Target, a nucleotidyl transferase AbiEii/AbiGii toxin family protein from an Actinomycetes bacterium: MARQRTQPRFDPYGTLAALERERVTYIVIGAFARVIHGADEITRGIDLTPSTREENLRRLDLALEAINANRPDGREPSLQTTDFDAERVVEVSSDFGEVKIVPYPEGTRGYDDLRRAVTREPIGHGLRPSIASPGDLARMLSALGRERDIPKLLAMRRLIELDRGWTIER

Starting binder, a 118-residue nanobody: EVQLQASGGGLVQPGGSLRLSCAASGIILSDAIVSWYRQAPGKQREVVATILNSGSTNYQDSVEGRFTISRDMAKNTVYLQMNSLKPEDTAVYFCNALVISRSLGSYWGQGTQVTVSS

Predicted starting complex, target first:
């Protein structure tokens, strides 16, 4: 619960702690993942690609319930019964900010595709979430094909070069 | 092996035009994000124009309306048409291809000098 004296804001630690507590299998993607890799972006939420196994979706529903996550119309998410072909992104608002559940991000085949290159990144508070690789994050952005994402892709180019030990200042 | 060959630089008077070419082998440029960068003496390399594999483009504010990035799929070549050139456009120009795949790669061409002088 947010306290009276604090302004509720985006708090990724609350969301991630709930996911870890319920032992959800997931990968952090999107803007927050890019920020963890060093991108200079503003984000108000966390985007996730979960494993779509039935048991994992059950655990994810429990974690979302624990943080009072609701769809825009006020309904609880019910990922166990969601047809992800019809609803490709499930957006919820929670006590800790926005959460987007994206089982099959554009340009990918979902969790099993992305997990091959994930890294576990320390972000503080004892949390080490699985983060999509810079290459996979660039792949997802590129697949959207949007002009406004070009600066983000160019920032990812620099991070990708650093990840591979390349330097551009020489 | 991937190779990018940038060419088309030269000396031109203010108000003139040049067309730079970035020809590739070892990759298909229409599957890559291709950017032109420039670096003036003593300055950091900066992006000038980018074309996505989708065909969407983006330009630095100082060149928008004067520069056009395009590609020729048959020649596996990306172009930068530079019109209304100004002395501040003087720089070494580089092309970069960012290949988005499981084996992500960033590839640079050699620079080509553009000099805009009276």
């Amino acid at each position: 619960m947010a306290r009276q004296r604090t302004q509720p804001r985006f708090d990724p630690y609350g969301t991630l702690a709930a996911l870890e507590r319920e032992r959800v299998t997931y990968i952090v993607i999107g803007a927050f993942a890019r920020v963890i890799h060093g991108a200079d972006e503003i984000t108000r939420g966390i985007d996730l690609t979960p494993s779509t196994r039935e048991e994992n979706l059950r655990r994810l529903d429990l974690a979302l319930e624990a943080i009072n996550a609701n769809r825009p119309d006020g309904r609880e998410p019910s990922l166990q019964t969601t047809d992800f072909d019809a609803e490709r992104v499930v957006e919820v608002s929670s006590d800790f900010g926005e959460v987007k559940i994206v089982p099959y991000p554009e340009g990918t085949r979902g969790y099993d595709d992305l997990r091959r290159a994930v890294t576990r990144e320390p972000i503080g508070h004892g949390l080490r979430p699985s983060i999509a690789s810079p290459g996979d994050l660039a792949r997802m952005l590129s697949a959207l094909g949007r002009e406004r994402d070009i600066p983000k892709l160019l920032a990812m180019r620099r991070l990708i070069e650093l990840d591979r030990g390349w330097t551009i200042e020489r | 092996e991937v190779q990018l060959q940038a060419s088309g630089g030269g000396l031109v008077q203010p108000g003139g035009s040049l067309r730079l070419s970035c020809a590739a082998s070892g990759i298909i440029l229409s599957d890559a994000i291709v950017s032109w960068y420039r670096q003036a003496p003593g300055k950091q390399r900066e992006v000038v124009a980018t074309i996505l594999n989708s065909g969407s483009t983006n330009y630095q504010d100082s060149v928008e309306g004067r520069f056009t990035i395009s590609r020729d799929m048959a020649k596996n070549t990306v172009y930068l048409q530079m019109n209304s050139l100004k002395p501040e456009d003087t720089a070494v120009y580089f092309c970069n291809a960012l290949v988005i795949s499981r084996s992500l790669g960033s590839y640079w061409g050699q620079g080509t000098q553009v000099t805009v002088s009276s």

The site was mostly helical, spanning target Asp113 to Ala117 and Ser133 to Glu161. The binder's CDR2 sat by target Ser142, Gly145 and Ile150, CDR3 reached from Asp113 to Glu161, and the framework met Leu154 and Arg157.

Numbering is sequential along each chain and follows no antibody scheme. All structures and outcomes here were computed, not measured. Each round mutated the best design so far, called the reference.

## Round 1: S56T

Binder Ser56, in CDR2, hydrogen-bonded to the backbone of target Gly145. The S56T variant showed better predicted binding and became the reference. Threonine kept the bond and also packed against target Glu147, probably through its extra methyl group.

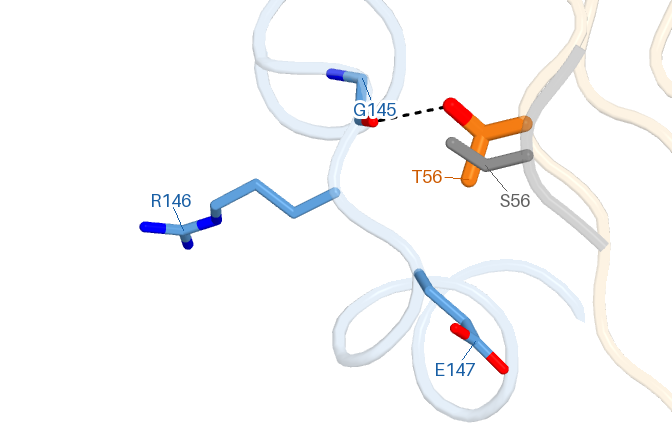
S56T (old side chain gray, new orange) with target Gly145, Arg146 and Glu147 (blue). Each close-up shows one of several predicted models, with close polar atoms joined by dashes; some don't hold up in repeat predictions, and the text doesn't count them.

## Round 2: N53D

Binder Asn53, in CDR2, hydrogen-bonded to target Ser142. With N53D, predicted affinity fell, so Asn53 stayed. The bond survived, leaving the cause unclear, though a charge may be costly to bury here.

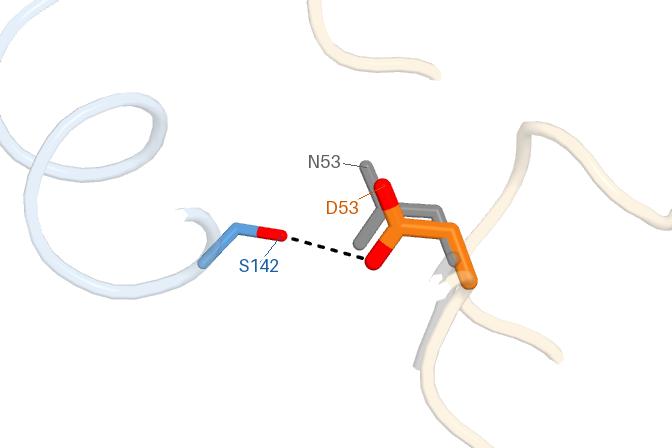
N53D beside target Ser142.

## Round 3: T57A/R102Y

Binder Thr57 grazed target Glu147 and Ile150, while Arg102 in CDR3 formed salt bridges with target Asp113 and Asp136. In the model, T57A/R102Y seemed to disfavor complex formation and was dropped. Ala57 remained peripheral and Tyr102 found no lasting contact. The lost salt bridges were the likelier cause, although neither mutation was tested alone.

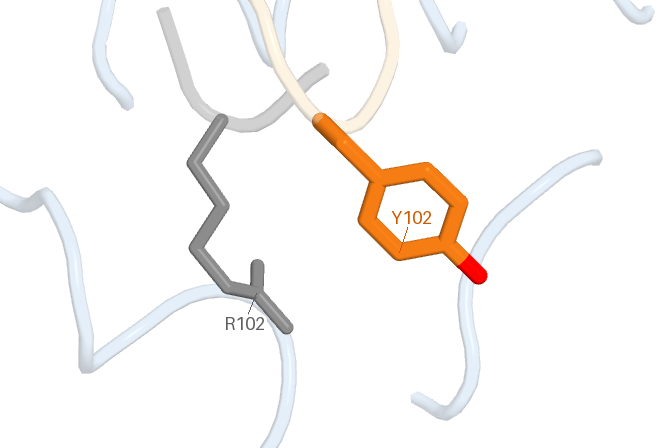
R102Y, with the old binder laid onto the new pose.

## Round 4: L52M/L98I

Binder Leu52 in CDR2 rested on target Gly145 and Ile150, and Leu98 in CDR3 on target Arg157. For L52M/L98I, binding was expected to fall sharply, and both leucines stayed. The replacements kept those contacts, and Met52 added target Ser142, so the contacts did not explain so large a loss.

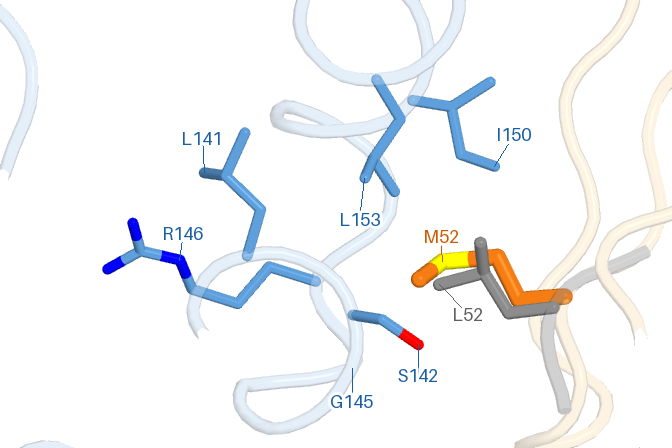
L52M with target Ser142, Gly145 and Ile150.

## Round 5: N58H

Binder Asn58, in CDR2, hydrogen-bonded to target Glu147 and lay against it and Ile150. The N58H variant showed essentially unchanged predicted binding and was not adopted. Histidine made the same contacts, apparently filling the same role.

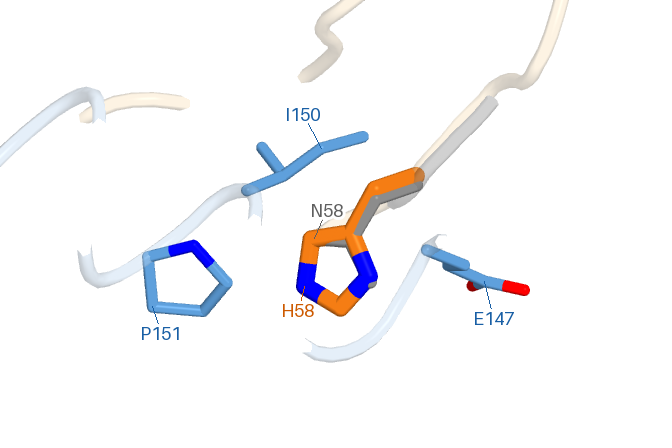
N58H with target Glu147, Ile150 and Pro151.

## Round 6: G105T

Binder Gly105, in CDR3, only brushed target Ile160. With G105T, modelled affinity rose, and the mutation joined S56T in the reference. Thr105 made no more contact than glycine, though binder Thr56 now packed against target Gly145. Threonine may have steadied the loop by restricting its backbone.

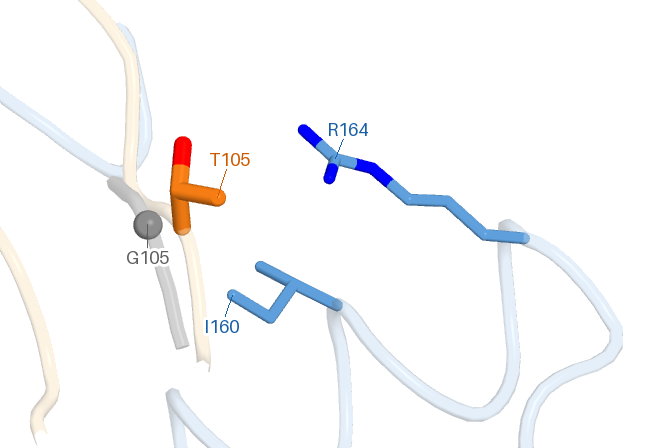
G105T with target Ile160 and Arg164.

## Round 7: L52F

Binder Leu52 lay against target Gly145 and Ile150. Relative to the reference, L52F was predicted to strongly disfavor complex formation and was discarded. The variant could not be placed reliably on the target, perhaps because the rigid ring did not fit.

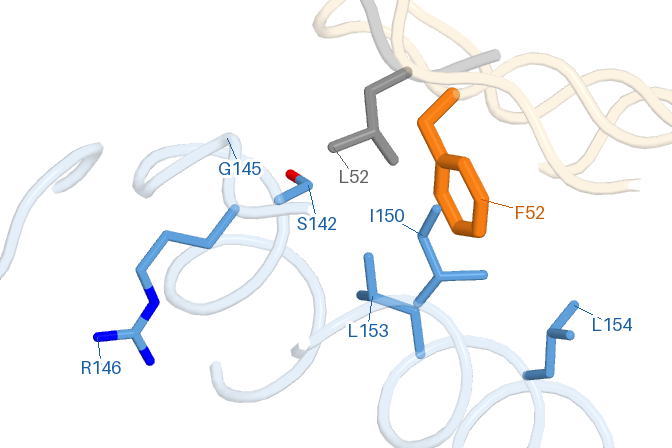
L52F with target Ser142, Gly145, Ile150 and Leu153.

## Round 8: I33D/S103D

Binder Ile33 in CDR1 packed against target Leu153, and Ser103 in CDR3 skimmed target Gly135. For I33D/S103D, the model expected binding to fall steeply, and neither was kept. Asp33 still met Leu153 and gained a hydrogen bond to target Ser142, while Asp103 grazed target Arg164. A charge against leucine may have cost more than the bond repaid, but the two effects were not separated.

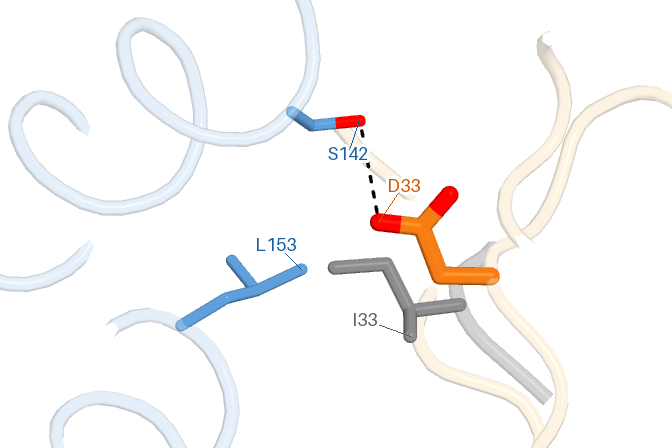
I33D with target Ser142 and Leu153.

## Round 9: L98M/T105I

Binder Leu98 leaned on target Arg157, and Thr105 lightly touched target Ile160. The L98M/T105I variant showed poorer predicted binding and was set aside. Met98 added target Leu153, while Ile105 had no persistent contact. Either mutation could have been responsible.

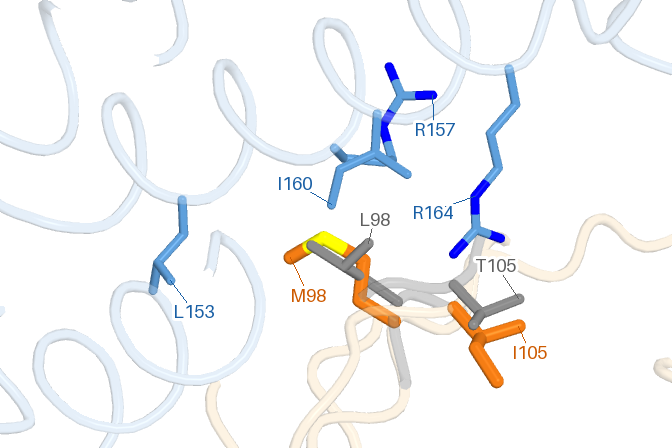
L98M/T105I with target Leu153, Arg157, Ile160 and Arg164.

## Round 10: L52S

Binder Leu52 covered target Gly145 and Ile150. With L52S, computed affinity fell, so leucine stayed. Serine scarcely reached Ile150, and binder Thr56 lost its hydrogen bond and packing with Gly145. Leucine's bulk probably helped seat this part of CDR2.

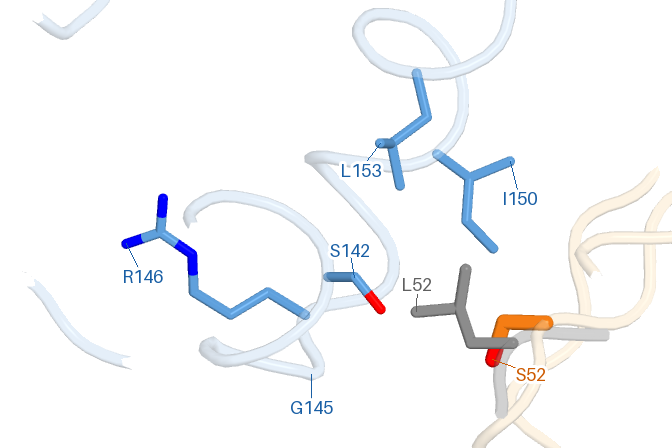
L52S with target Ser142, Gly145 and Ile150.

## Round 11: T56L/T105W

Binder Thr56 hydrogen-bonded to target Gly145 and packed against it and Glu147, while Thr105 grazed target Ile160. In the model, T56L/T105W seemed to disfavor complex formation, and both threonines stayed. Leu56 touched target Gly145 through Glu147 and Ile150, and Trp105 reached target Arg164 and Trp166. The added packing may not have repaid the lost hydroxyl bond, though neither mutation was isolated.

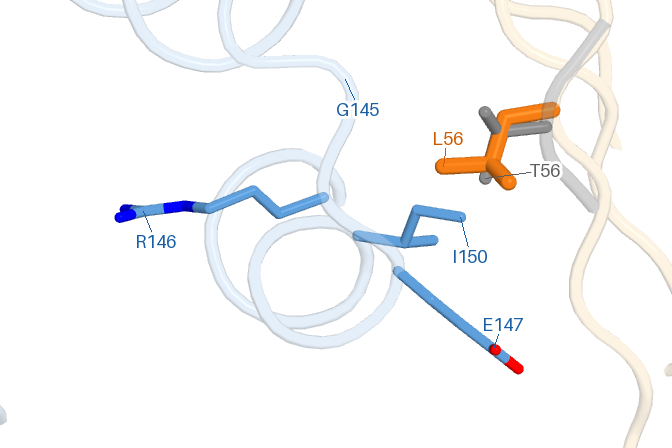
T56L with target Gly145, Arg146, Glu147 and Ile150.

## Round 12: L104M

Binder Leu104, in CDR3, nestled among target Pro134, Ala138, Met156 and Ile160. For L104M, binding was expected to fall, and the reference stood. Methionine traded Pro134 for target Gly135, and binder Arg102 lost a backbone hydrogen bond to target Ser133. Branched leucine probably fitted this hydrophobic patch better.

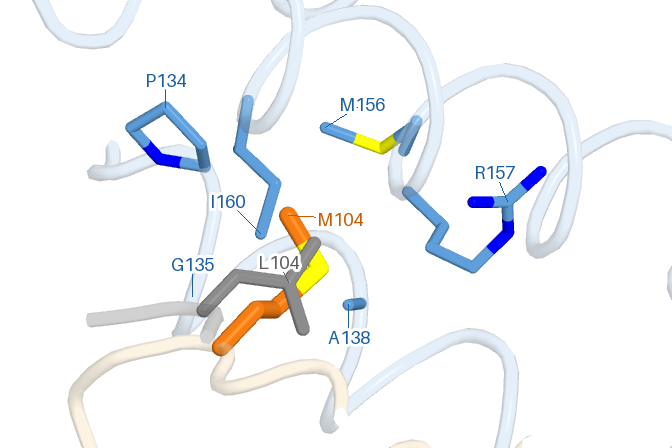
L104M with target Pro134, Gly135, Ala138, Met156 and Ile160.

## Round 13: L52Y/L98D

Binder Leu52 contacted target Gly145 and Ile150, and Leu98 contacted target Arg157. The L52Y/L98D variant showed far poorer predicted binding and was discarded. No dependable pose emerged, so nothing supported a salt bridge from Asp98 to Arg157. As with L52F, the ring alone might have been enough.

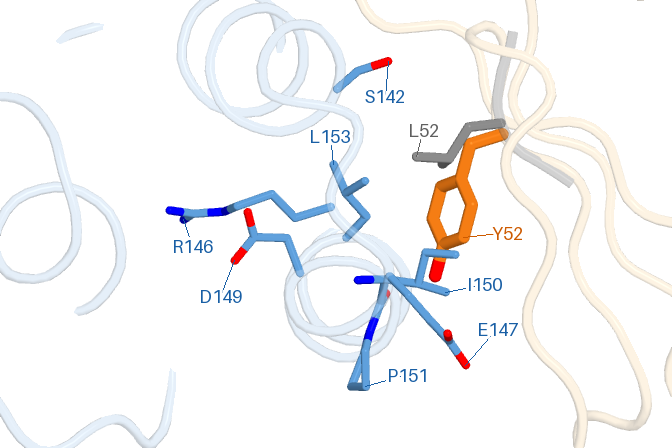
L52Y laid onto the earlier design's pose, with target Ser142, Arg146 and Ile150.

## Round 14: L104W

Binder Leu104 occupied the patch of target Pro134, Ala138, Met156 and Ile160. With L104W, predicted affinity fell sharply, and leucine stayed. Trp104 gained hydrogen bonds to target Gly135 and Arg164 but lost Pro134 and Met156, and binder Arg102 again lost its bond to target Ser133. The large ring may have displaced the loop.

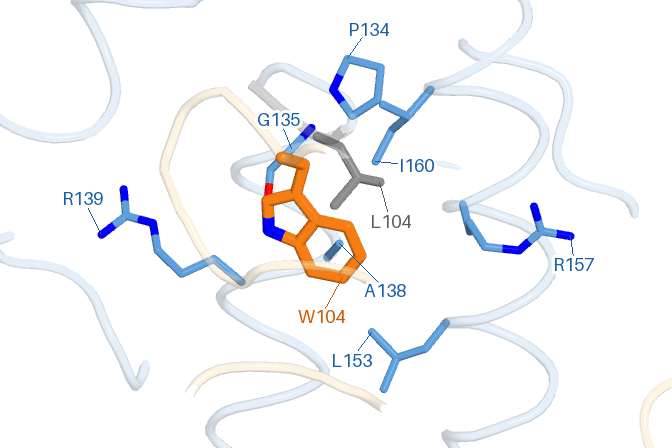
L104W with target Pro134, Gly135, Ala138 and Ile160.

## Round 15: N96Y

Binder Asn96, at the base of CDR3, had only glancing contact with target Arg157 and Glu161. N96Y was predicted to strongly disfavor complex formation and was dropped. Tyrosine made little contact itself, while binder Tyr37 lost its hydrogen bond to Arg157 and Val47 its packing against target Leu154. The ring probably crowded the framework off the helix.

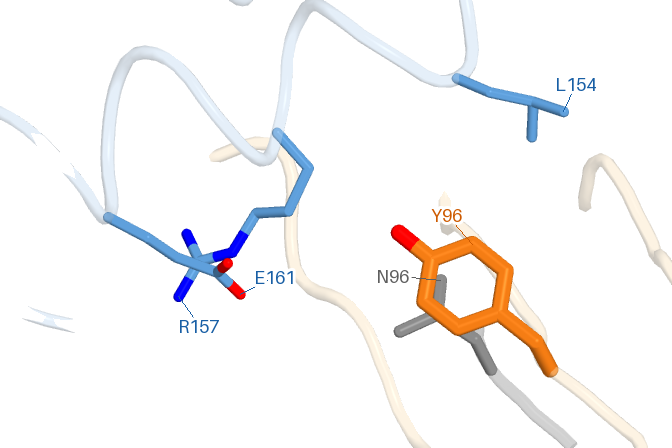
N96Y with target Leu154, Arg157 and Glu161.

## Round 16: I33L/N58H

Binder Ile33 touched target Leu153, and Asn58 engaged target Glu147 and Ile150. For I33L/N58H, the model expected binding to rise, and both entered the reference. Those contacts persisted, His58 added target Pro151, and binder Leu52 and Ile100 settled against target Ser142. N58H alone had been neutral on an earlier reference, suggesting that I33L or the combination improved the fit.

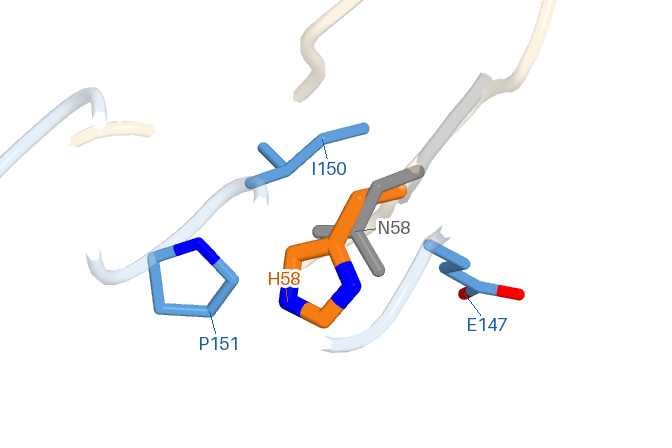
N58H with target Glu147, Ile150 and Pro151.

## Round 17: H58K/S101G

Binder His58 hydrogen-bonded to target Glu147 and packed against it, Ile150 and Pro151, while Ser101 in CDR3 skirted target Gly135, Asp136 and Arg139. The H58K/S101G variant showed about the same predicted binding, and the reference stood. Lys58 kept the packing without the bond, and Gly101 stayed peripheral. Lysine's attraction to Glu147 may have compensated.

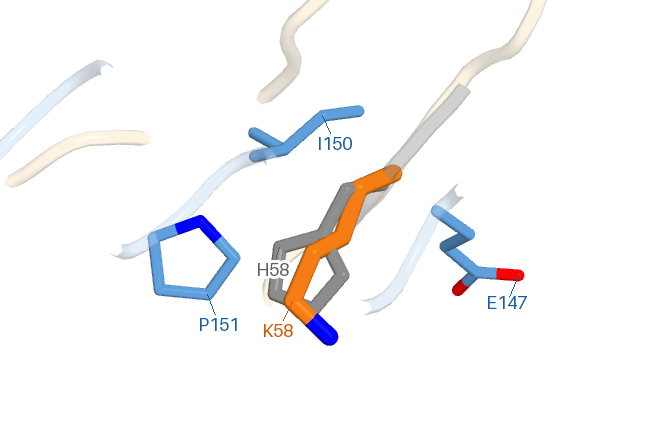
H58K with target Glu147, Ile150 and Pro151.

## The resulting design

The best design carried I33L/S56T/N58H/G105T and had a confidently modelled interface, with far better predicted binding than the start: EVQLQASGGGLVQPGGSLRLSCAASGIILSDALVSWYRQAPGKQREVVATILNSGTTHYQDSVEGRFTISRDMAKNTVYLQMNSLKPEDTAVYFCNALVISRSLTSYWGQGTQVTVSS

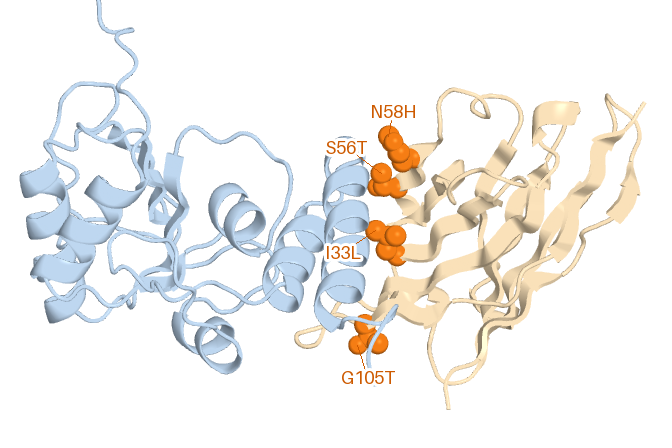
The final complex, with the target pale blue, the binder pale orange and the mutated side chains as orange spheres.

## What the target wanted

In CDR2, the predictions favored leucine at binder position 52, beside target Ser142 and Gly145. Serine there was worse, and every variant with a ring far worse. They also favored neutral Asn53 over aspartate, and Thr56, which both bonded to the target backbone and packed against Glu147. Position 58 was more tolerant, accepting asparagine, histidine or lysine.

Along the helices, the predictions favored medium-sized aliphatic side chains: binder Leu33 on target Leu153, Leu98 on target Arg157, and Leu104 between target Pro134 and Ile160. They preferred threonine to glycine at binder position 105, and keeping Arg102 paired with target Asp113 and Asp136. Binder Tyr37, Val47, Thr50, Ile100, Ser106 and Trp108 completed the interface but were never varied.

The predictions argued against introducing aspartates into this interface and against aromatic bulk at binder positions 52, 96 and 104. Conservative changes that preserved existing hydrogen bonds and packing were the only ones to help at close contacts, and extra contacts alone did not ensure better predicted binding.